# Shaping a minibinder to a DUF488 protein

The site on this target mixes greasy side chains with charged ones. Burying nonpolar surface is generally favorable, but burying a charge without a partner is costly, so a binder has to match both shape and polarity.

The target is a DUF488 domain-containing protein from Oceanidesulfovibrio indonesiensis, possibly one domain of it, and the binder is a helical minibinder of 69 residues. All structures and effects here are model predictions, untested by experiment.

Target sequence: METPIMPTNKIGMSYYGKESQFQNPVGITSGIPSGSSLSSNRHAPWLSPPFDISAKFNKGEISYAALKEIYRQLVAIDLEQFRCTIDALFDRFGNGIVLLGCQKNPSKCHRSILAEFINEHTEHQAVEVSEQHQLIEVDYAQIIADNPL

Starting binder: MSEKLKELYAEALRSGISEEKIEKVIAIGEAMGEPTAPEIALAWYIEPHNMAKYLSSPDGKREARRLRQ

Co-folded model of the target and the binder:
Amino acid sequence: METPIMPTNKIGMSYYGKESQFQNPVGITSGIPSGSSLSSNRHAPWLSPPFDISAKFNKGEISYAALKEIYRQLVAIDLEQFRCTIDALFDRFGNGIVLLGCQKNPSKCHRSILAEFINEHTEHQAVEVSEQHQLIEVDYAQIIADNPL
Amino acid sequence: MSEKLKELYAEALRSGISEEKIEKVIAIGEAMGEPTAPEIALAWYIEPHNMAKYLSSPDGKREARRLRQ
Repeated sequence: METPIMPTNKIGMSYYGKESQFQNPVGITSGIPSGSSLSSNRHAPWLSPPFDISAKFNKGEISYAALKEIYRQLVAIDLEQFRCTIDALFDRFGNGIVLLGCQKNPSKCHRSILAEFINEHTEHQAVEVSEQHQLIEVDYAQIIADNPL
Repeated sequence: MSEKLKELYAEALRSGISEEKIEKVIAIGEAMGEPTAPEIALAWYIEPHNMAKYLSSPDGKREARRLRQ
């Protein structure tokens, strides 16, 4: 099993089921999925939407665009707080972080909203880690235009 | 204002979140149109606020060093 080496200026984005492939996985869901081998110490739930909102999104009761707008407005209240929260991930977990969402498809997962805001408001660059372990620069803002739900 | 929202308002103030920011969070929740959305939005905002403060603190940095060992 090959483990990708993350450049220091990038934050990997992936999903649960892949955590054993990474040297530095960090979960960004409200709770650790059943069956995950990820230690509870490697979990950053403060980066996820509240469980009730996440549940509505997963059921299709709110759209990706609606979830993103809610998240955008809340983050904009204190952008320095958001930046500090992201930078502190490196103090806490070290370099080469790969953030794990709950859905394989990035267009169905809140990680893509978080990734867009990382790119917009921090010095880091969020990248998807493909099935072939390539680092893919996704235009996360374009996801809304390509997937209107 | 519901009792739950009053409790969260008080908690946010104790956490050091300004009334101005709290009111913005509540307004975002109210715009969602769900009866409990203001409570959900405020509860959501308090957690990353507190975590950002903790992670930047000496105690948070000490914990980070332990976890990396």

Each round makes two binder mutations and is compared with the parent sequence, the best design so far. Paired mutations share the outcome, so any cause offered is an inference.

## Helices 2 and 4

Round 1. Would V25M with R68Y be a gain or a loss for binding?

Result: A large predicted loss, so the parent sequence stays. In the parent, V25 rests against target L74 and I77, while R68 hydrogen-bonds to the backbone of target D91. Methionine needs more room and tyrosine lacks arginine's reach, but the variant has no reliable pose in which to check either idea.

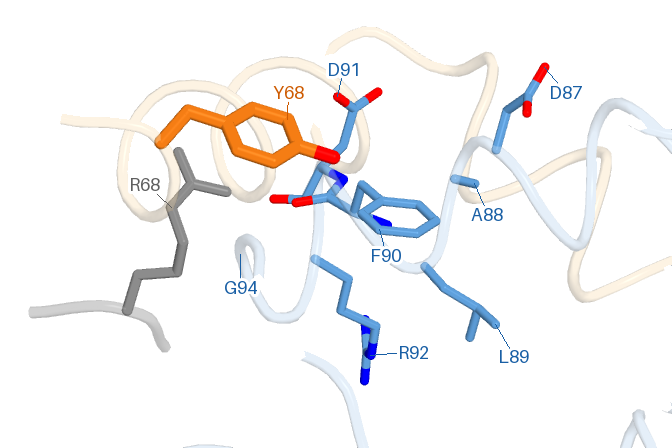
R68Y overlaid on the parent's pose near target D91 and R92, with the old side chain gray, the new one orange and target residues blue. Only one of the repeated predictions is pictured each time, with dashes for its possible hydrogen bonds; some don't hold up in repeat predictions, and the text doesn't count them.

Round 2. What is the effect of I28F with A64L?

Result: Negative, and strongly so in the prediction; both are dropped. I28 lies against target Q73, L74 and I77, and A64 against target R92. Both replacements are bulkier and may crowd the interface, although the model again cannot place the binder with confidence.

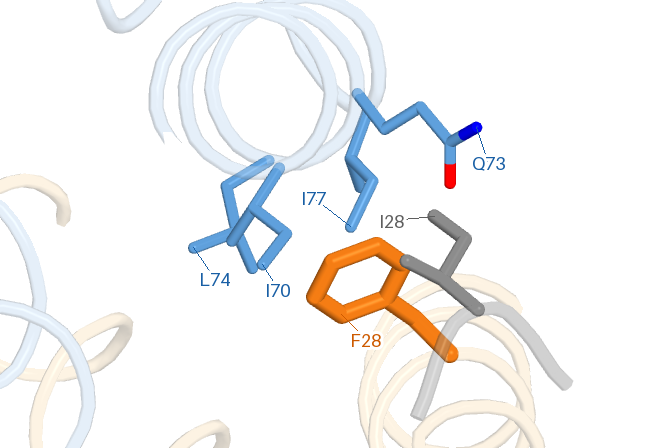
I28F beside target I70, Q73, L74 and I77.

## Helix 3 and its surroundings

Round 3. Briefly, what is the expected effect of Y45F with S57G?

Result: They are expected to enhance binding, and both enter the parent sequence. F45 keeps tyrosine's contact with target I77, and shedding the hydroxyl may suit that nonpolar neighbor. Loop position 57 makes no lasting target contact as serine or glycine, so the contacts leave the gain unexplained.

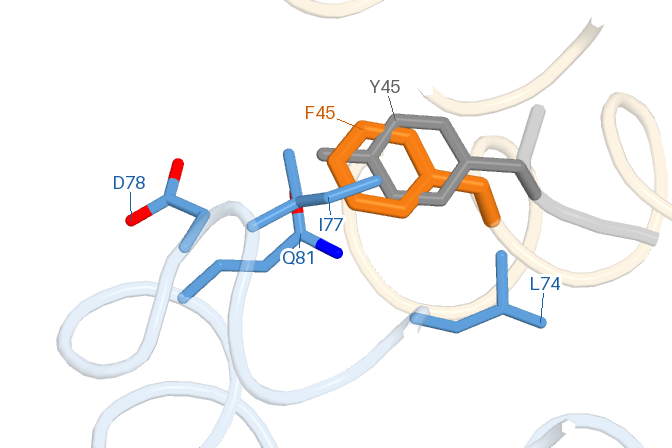
Y45F among target L74, I77, D78 and Q81.

Round 4. Is S56N with E63S worth making?

Result: Not for binding; little change is expected, and the parent stays. Position 56 trades a glancing touch on target D91 for one on target C84. S63 gives up glutamate's salt bridge to target R92, which suggests that the bridge is dispensable or its loss is offset.

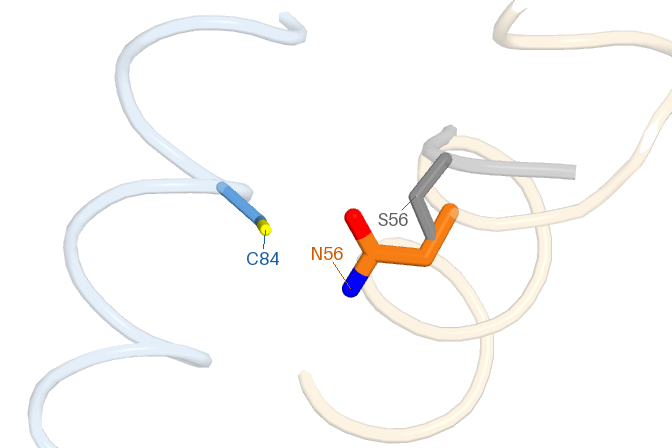
S56N near target C84, with the parent overlaid on the variant's pose.

Round 5. If I40V and R68F were adopted, would they be worth keeping?

Result: No, predicted binding declines. Position 40 shifts from target P50 and I53 to the acidic D52, a poorer match for a hydrocarbon. F68 lies against target R92 and F93, but its ring cannot make arginine's hydrogen bonds to the target backbone.

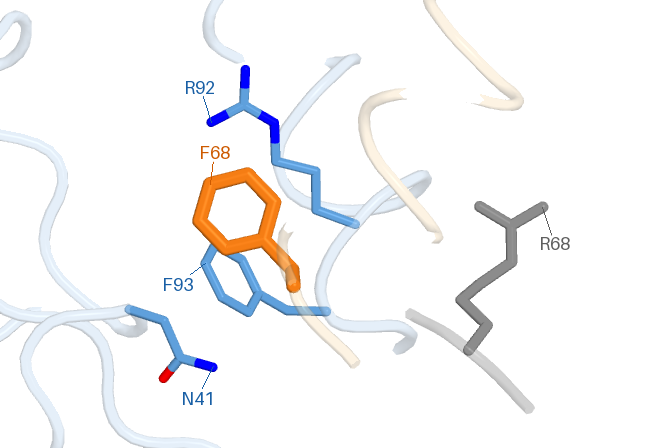
R68F beside target N41, R92 and F93, with the parent overlaid on the variant's pose.

## Charged edges and the nonpolar middle

Round 6. Would K21F with E63T be a gain or a loss?

Result: A predicted loss, and neither is kept. F21 still touches target I77 and D78 but cannot form lysine's salt bridge to D78. T63 loses the bridge to target R92. Since round 4 tolerates that second loss, K21F is the likelier cause.

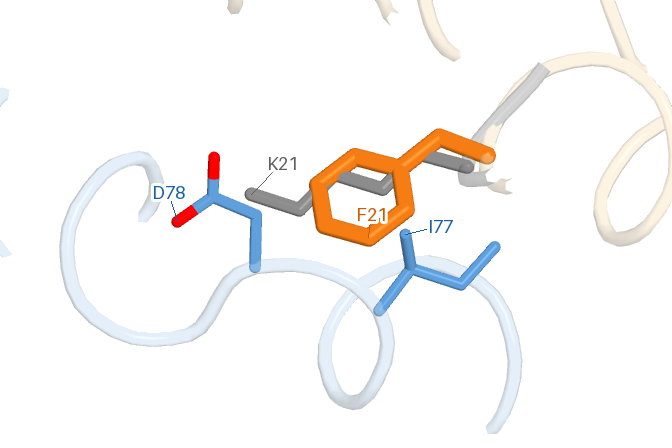
K21F beside target I77 and D78.

Round 7. What is the effect of K24W with W44F?

Result: Negative, by a wide predicted margin, so the parent stays. W24 keeps lysine's contact with target I77 while adding much bulk. W44 spans target P49, P50, I70, Y71 and L74; F44 keeps most of these and touches S48, but loses I70. The smaller ring, which also lacks a hydrogen-bond donor, may fit this surface less well.

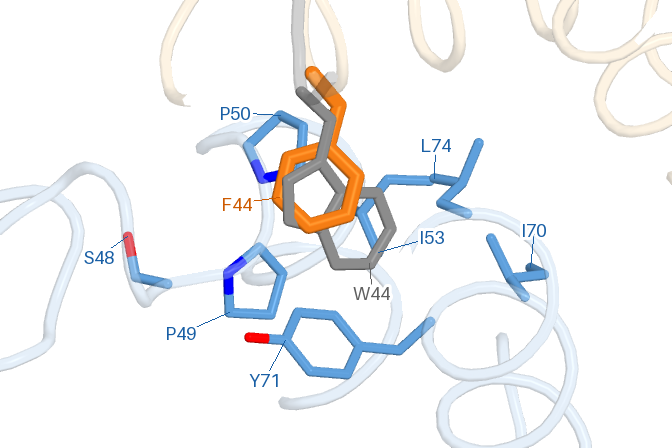
W44F among target S48, P49, P50, I70, Y71 and L74.

Round 8. In short, what should we expect from K24R with L67E?

Result: They are expected to diminish binding and are dropped. R24 touches target I77 just as lysine does. L67 rests on target N41, whereas E67 only grazes target R92 and forms no salt bridge. The mutation seems to give up packing without gaining a charge pair.

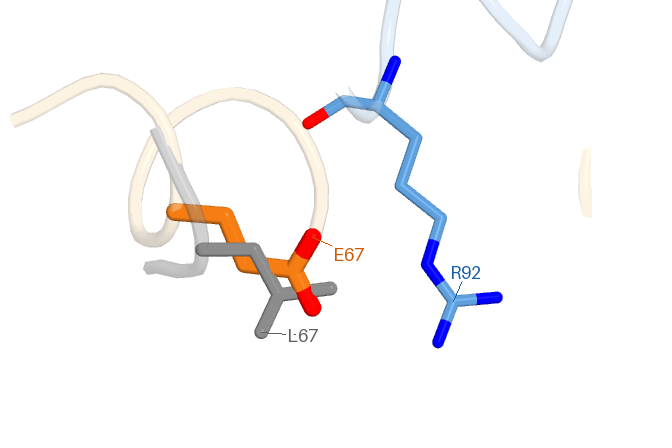
L67E near target R92, with the parent overlaid on the variant's pose.

## Along helices 3 and 2

Round 9. Is P48A with S56N worth a try?

Result: Probably, yes. A gain is predicted, and both join the parent sequence. A48 gives up proline's contact with target W46 and brushes target Q81, while N56 brushes target C84 and A88. These light contacts explain little. S56N brings no net gain in round 4, so P48A may matter more, perhaps because alanine suits a helix better.

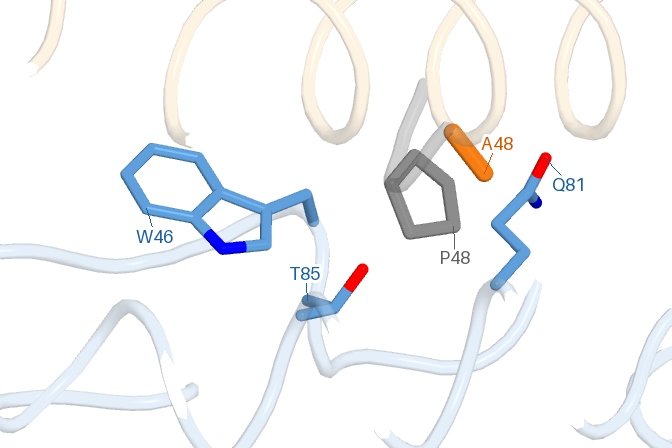
P48A near target W46, Q81 and T85.

Round 10. Once made, would M32T and M51L deserve to stay?

Result: No, predicted binding falls sharply. M32 reaches target I53 and I70, but the shorter threonine only skims I70. L51 still meets target W46, although a branched chain may fit that ring differently from flexible methionine. Either mutation could be responsible.

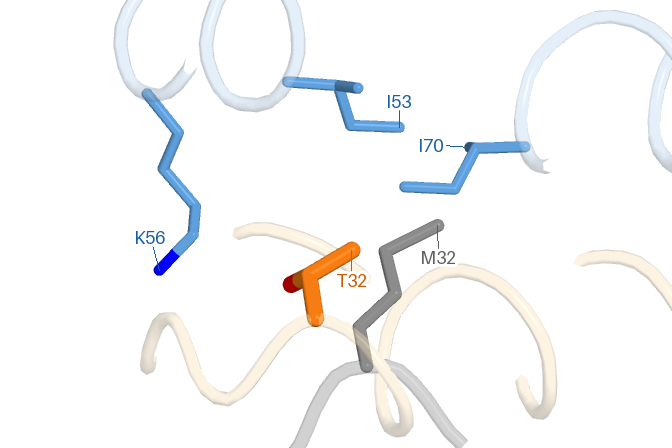
M32T near target I53, K56 and I70.

Round 11. Do V25Q and N56K make for a gain or a loss?

Result: A large predicted loss, and the parent stays. Q25 still touches target I77, now with a longer, polar side chain, and K56 of the binder settles against target C84. Elsewhere, binder W44 loses target Y71. Together with round 1, this suggests limited room at position 25.

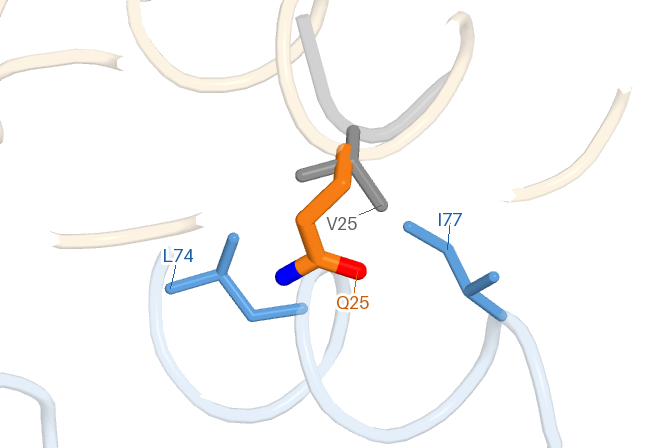
V25Q beside target L74 and I77.

## Facing the target's P50, I70 and I77

Round 12. How do K24A and A41F affect binding?

Result: Positive, in the prediction; both are carried into the parent sequence. A24 retains the contact with target I77 despite its size. A41 scarcely reaches target L74, whereas F41 packs against target P50, I53, I70 and L74. Filling this nonpolar space is the most plausible source of the gain.

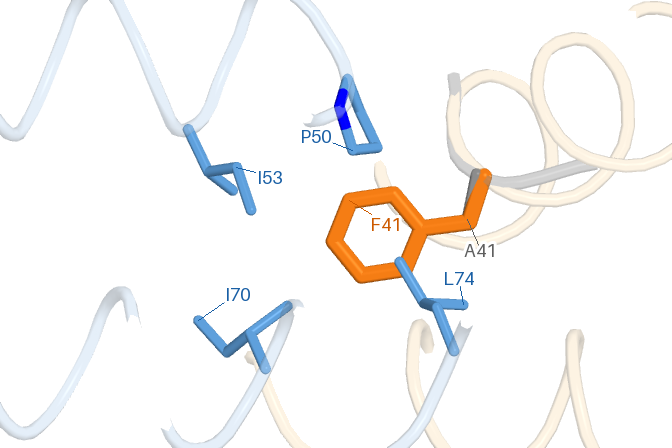
A41F among target P50, I53, I70 and L74.

Round 13. What is the short forecast for I40L with F41H?

Result: They are expected to have almost no effect, so the parent stays. L40 touches target D52, as isoleucine does in this parent. H41 keeps target P50 and L74, loses I53 and I70, and hydrogen-bonds to D52. The new polar bond may make up for the lost packing.

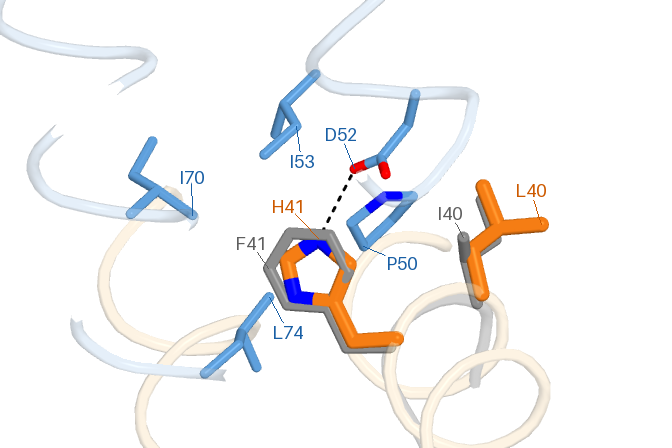
F41H and I40L near target P50, D52, I53, I70 and L74.

## The flanks at target D78 and R92

Round 14. Is K21E with A64K worth making?

Result: Probably not; binding is predicted to fall, and both are dropped. E21 replaces the salt bridge to target D78 with two negative charges close together. K64 loses alanine's contacts with target D91 and R92, perhaps because it is long and shares arginine's charge.

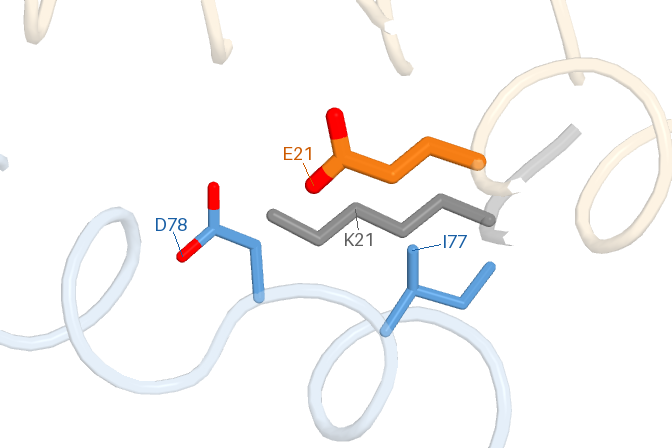
K21E beside target I77 and D78.

Round 15. If E63R and R68Q were adopted, should they be kept?

Result: No, modelled binding declines. E63 only grazes target R92 in this parent, and R63 makes no stable target contact. The shorter Q68 loses the hydrogen bond to the backbone of target D91, so that flank is probably held more loosely.

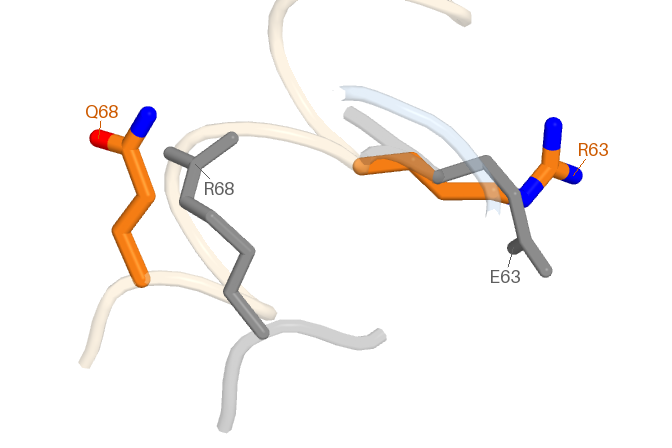
R68Q and E63R, with the parent overlaid on the variant's pose and no target residue close enough to draw.

## Around target I70, L74 and I77

Round 16. Would K6E with M32N be a gain or a loss?

Result: Neither one, in the prediction, and the parent stays. Position 6, in helix 1, has no lasting target contact either way. N32 exchanges methionine's packing on target I70 for light touches on I53 and I70. This tolerance points toward M51L or threonine's particular shape in round 10, though F41 has arrived since then.

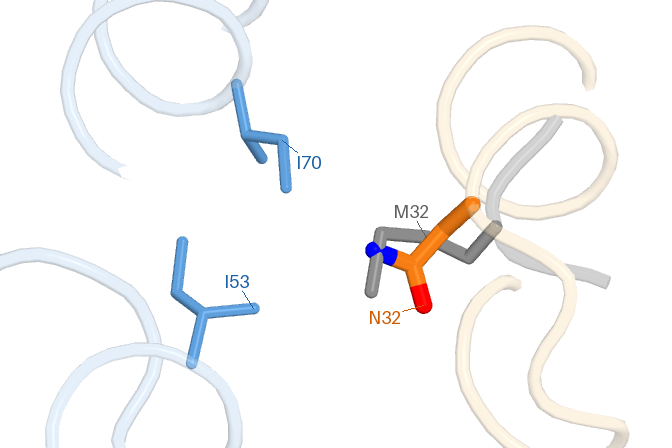
M32N near target I53 and I70.

Round 17. What verdict describes the effect of I28V with E34D?

Result: Neutral, as modelled, so neither is adopted. V28 keeps target Q73 and L74 but loses I77. D34 preserves the salt bridge to target K56 while coming close to the like-charged target D52. Both positions seem to tolerate a slightly shorter side chain.

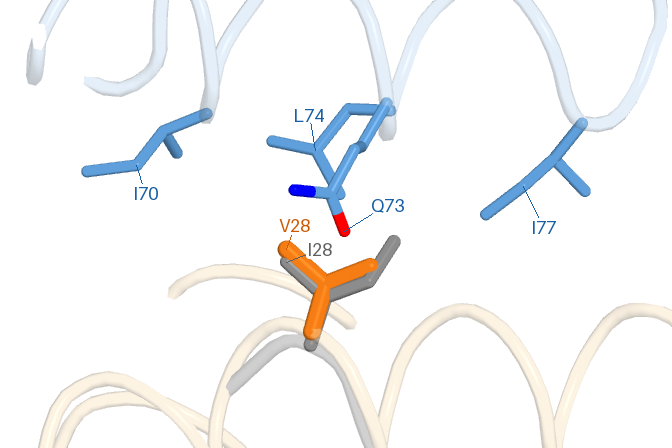
I28V beside target I70, Q73, L74 and I77.

Round 18. Briefly, what is expected of V25A with F45H?

Result: Essentially no effect on binding is expected, and the parent stays. A25 only just reaches target I77, while H45 keeps a ring against it. Position 25 appears to accept shrinking more readily than lengthening.

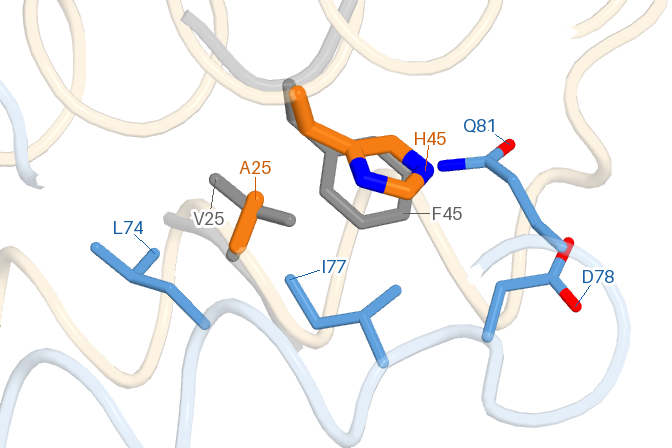
F45H and V25A near target L74, I77, D78 and Q81.

Round 19. Is F45M with A64D worth a try?

Result: Probably not; a fall in binding is predicted, and both are dropped. M45 still contacts target I77, though without a ring. D64 loses alanine's contacts with target D91 and R92, possibly repelled by D91. As in rounds 2 and 14, a larger residue at 64 accompanies a loss.

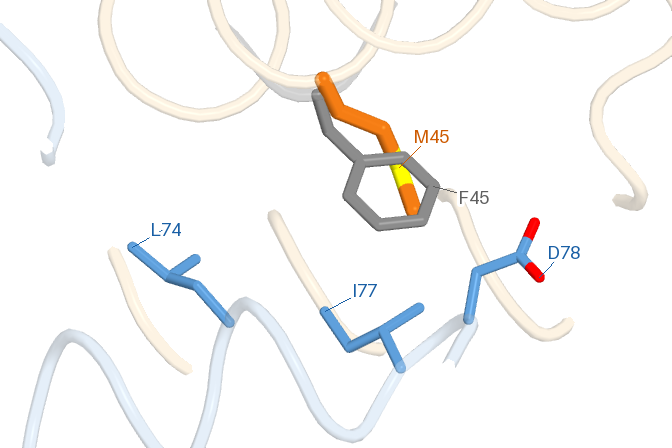
F45M near target L74, I77 and D78.

## What this target wants

The best design comes from round 12 and carries K24A, A41F, Y45F, P48A, S56N and S57G. It is predicted to bind far better than the starting binder, with a confidently modelled interface.

Final binder: MSEKLKELYAEALRSGISEEKIEAVIAIGEAMGEPTAPEIFLAWFIEAHNMAKYLNGPDGKREARRLRQ

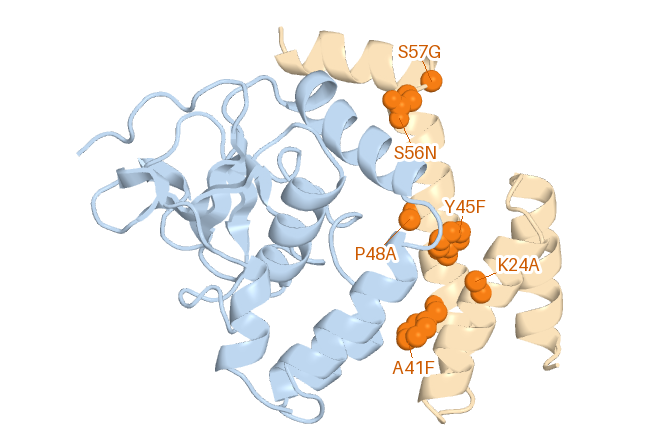
The final complex, with the target pale blue, the binder pale orange and side chains that differ from the start as orange spheres.

The predictions favor a ring-rich helix 3. Binder F41 covers target P50, I53, I70 and L74, with histidine a workable alternative. W44 lies on target P49, P50 and L74 and hydrogen-bonds to the backbone of target S48, while F45 meets target I77. M51 and L55 cover target W46, and alanine appears preferable to proline at 48.

On helix 2, they favor small or medium nonpolar side chains at 24, 25 and 28, facing target I77 and its neighbors. At the edges, they favor K21 paired with target D78, an acid at 34 paired with target K56, and R68 reaching the backbone of target D91. A64 and L67 supply close packing against target R92.

The predictions argue against extra bulk at binder positions 24, 25, 28 and 64, an acid at 21 or 67, and replacing W44, M51 or R68. Each of these cautions rests on paired mutations, and those seen in several rounds deserve the most weight.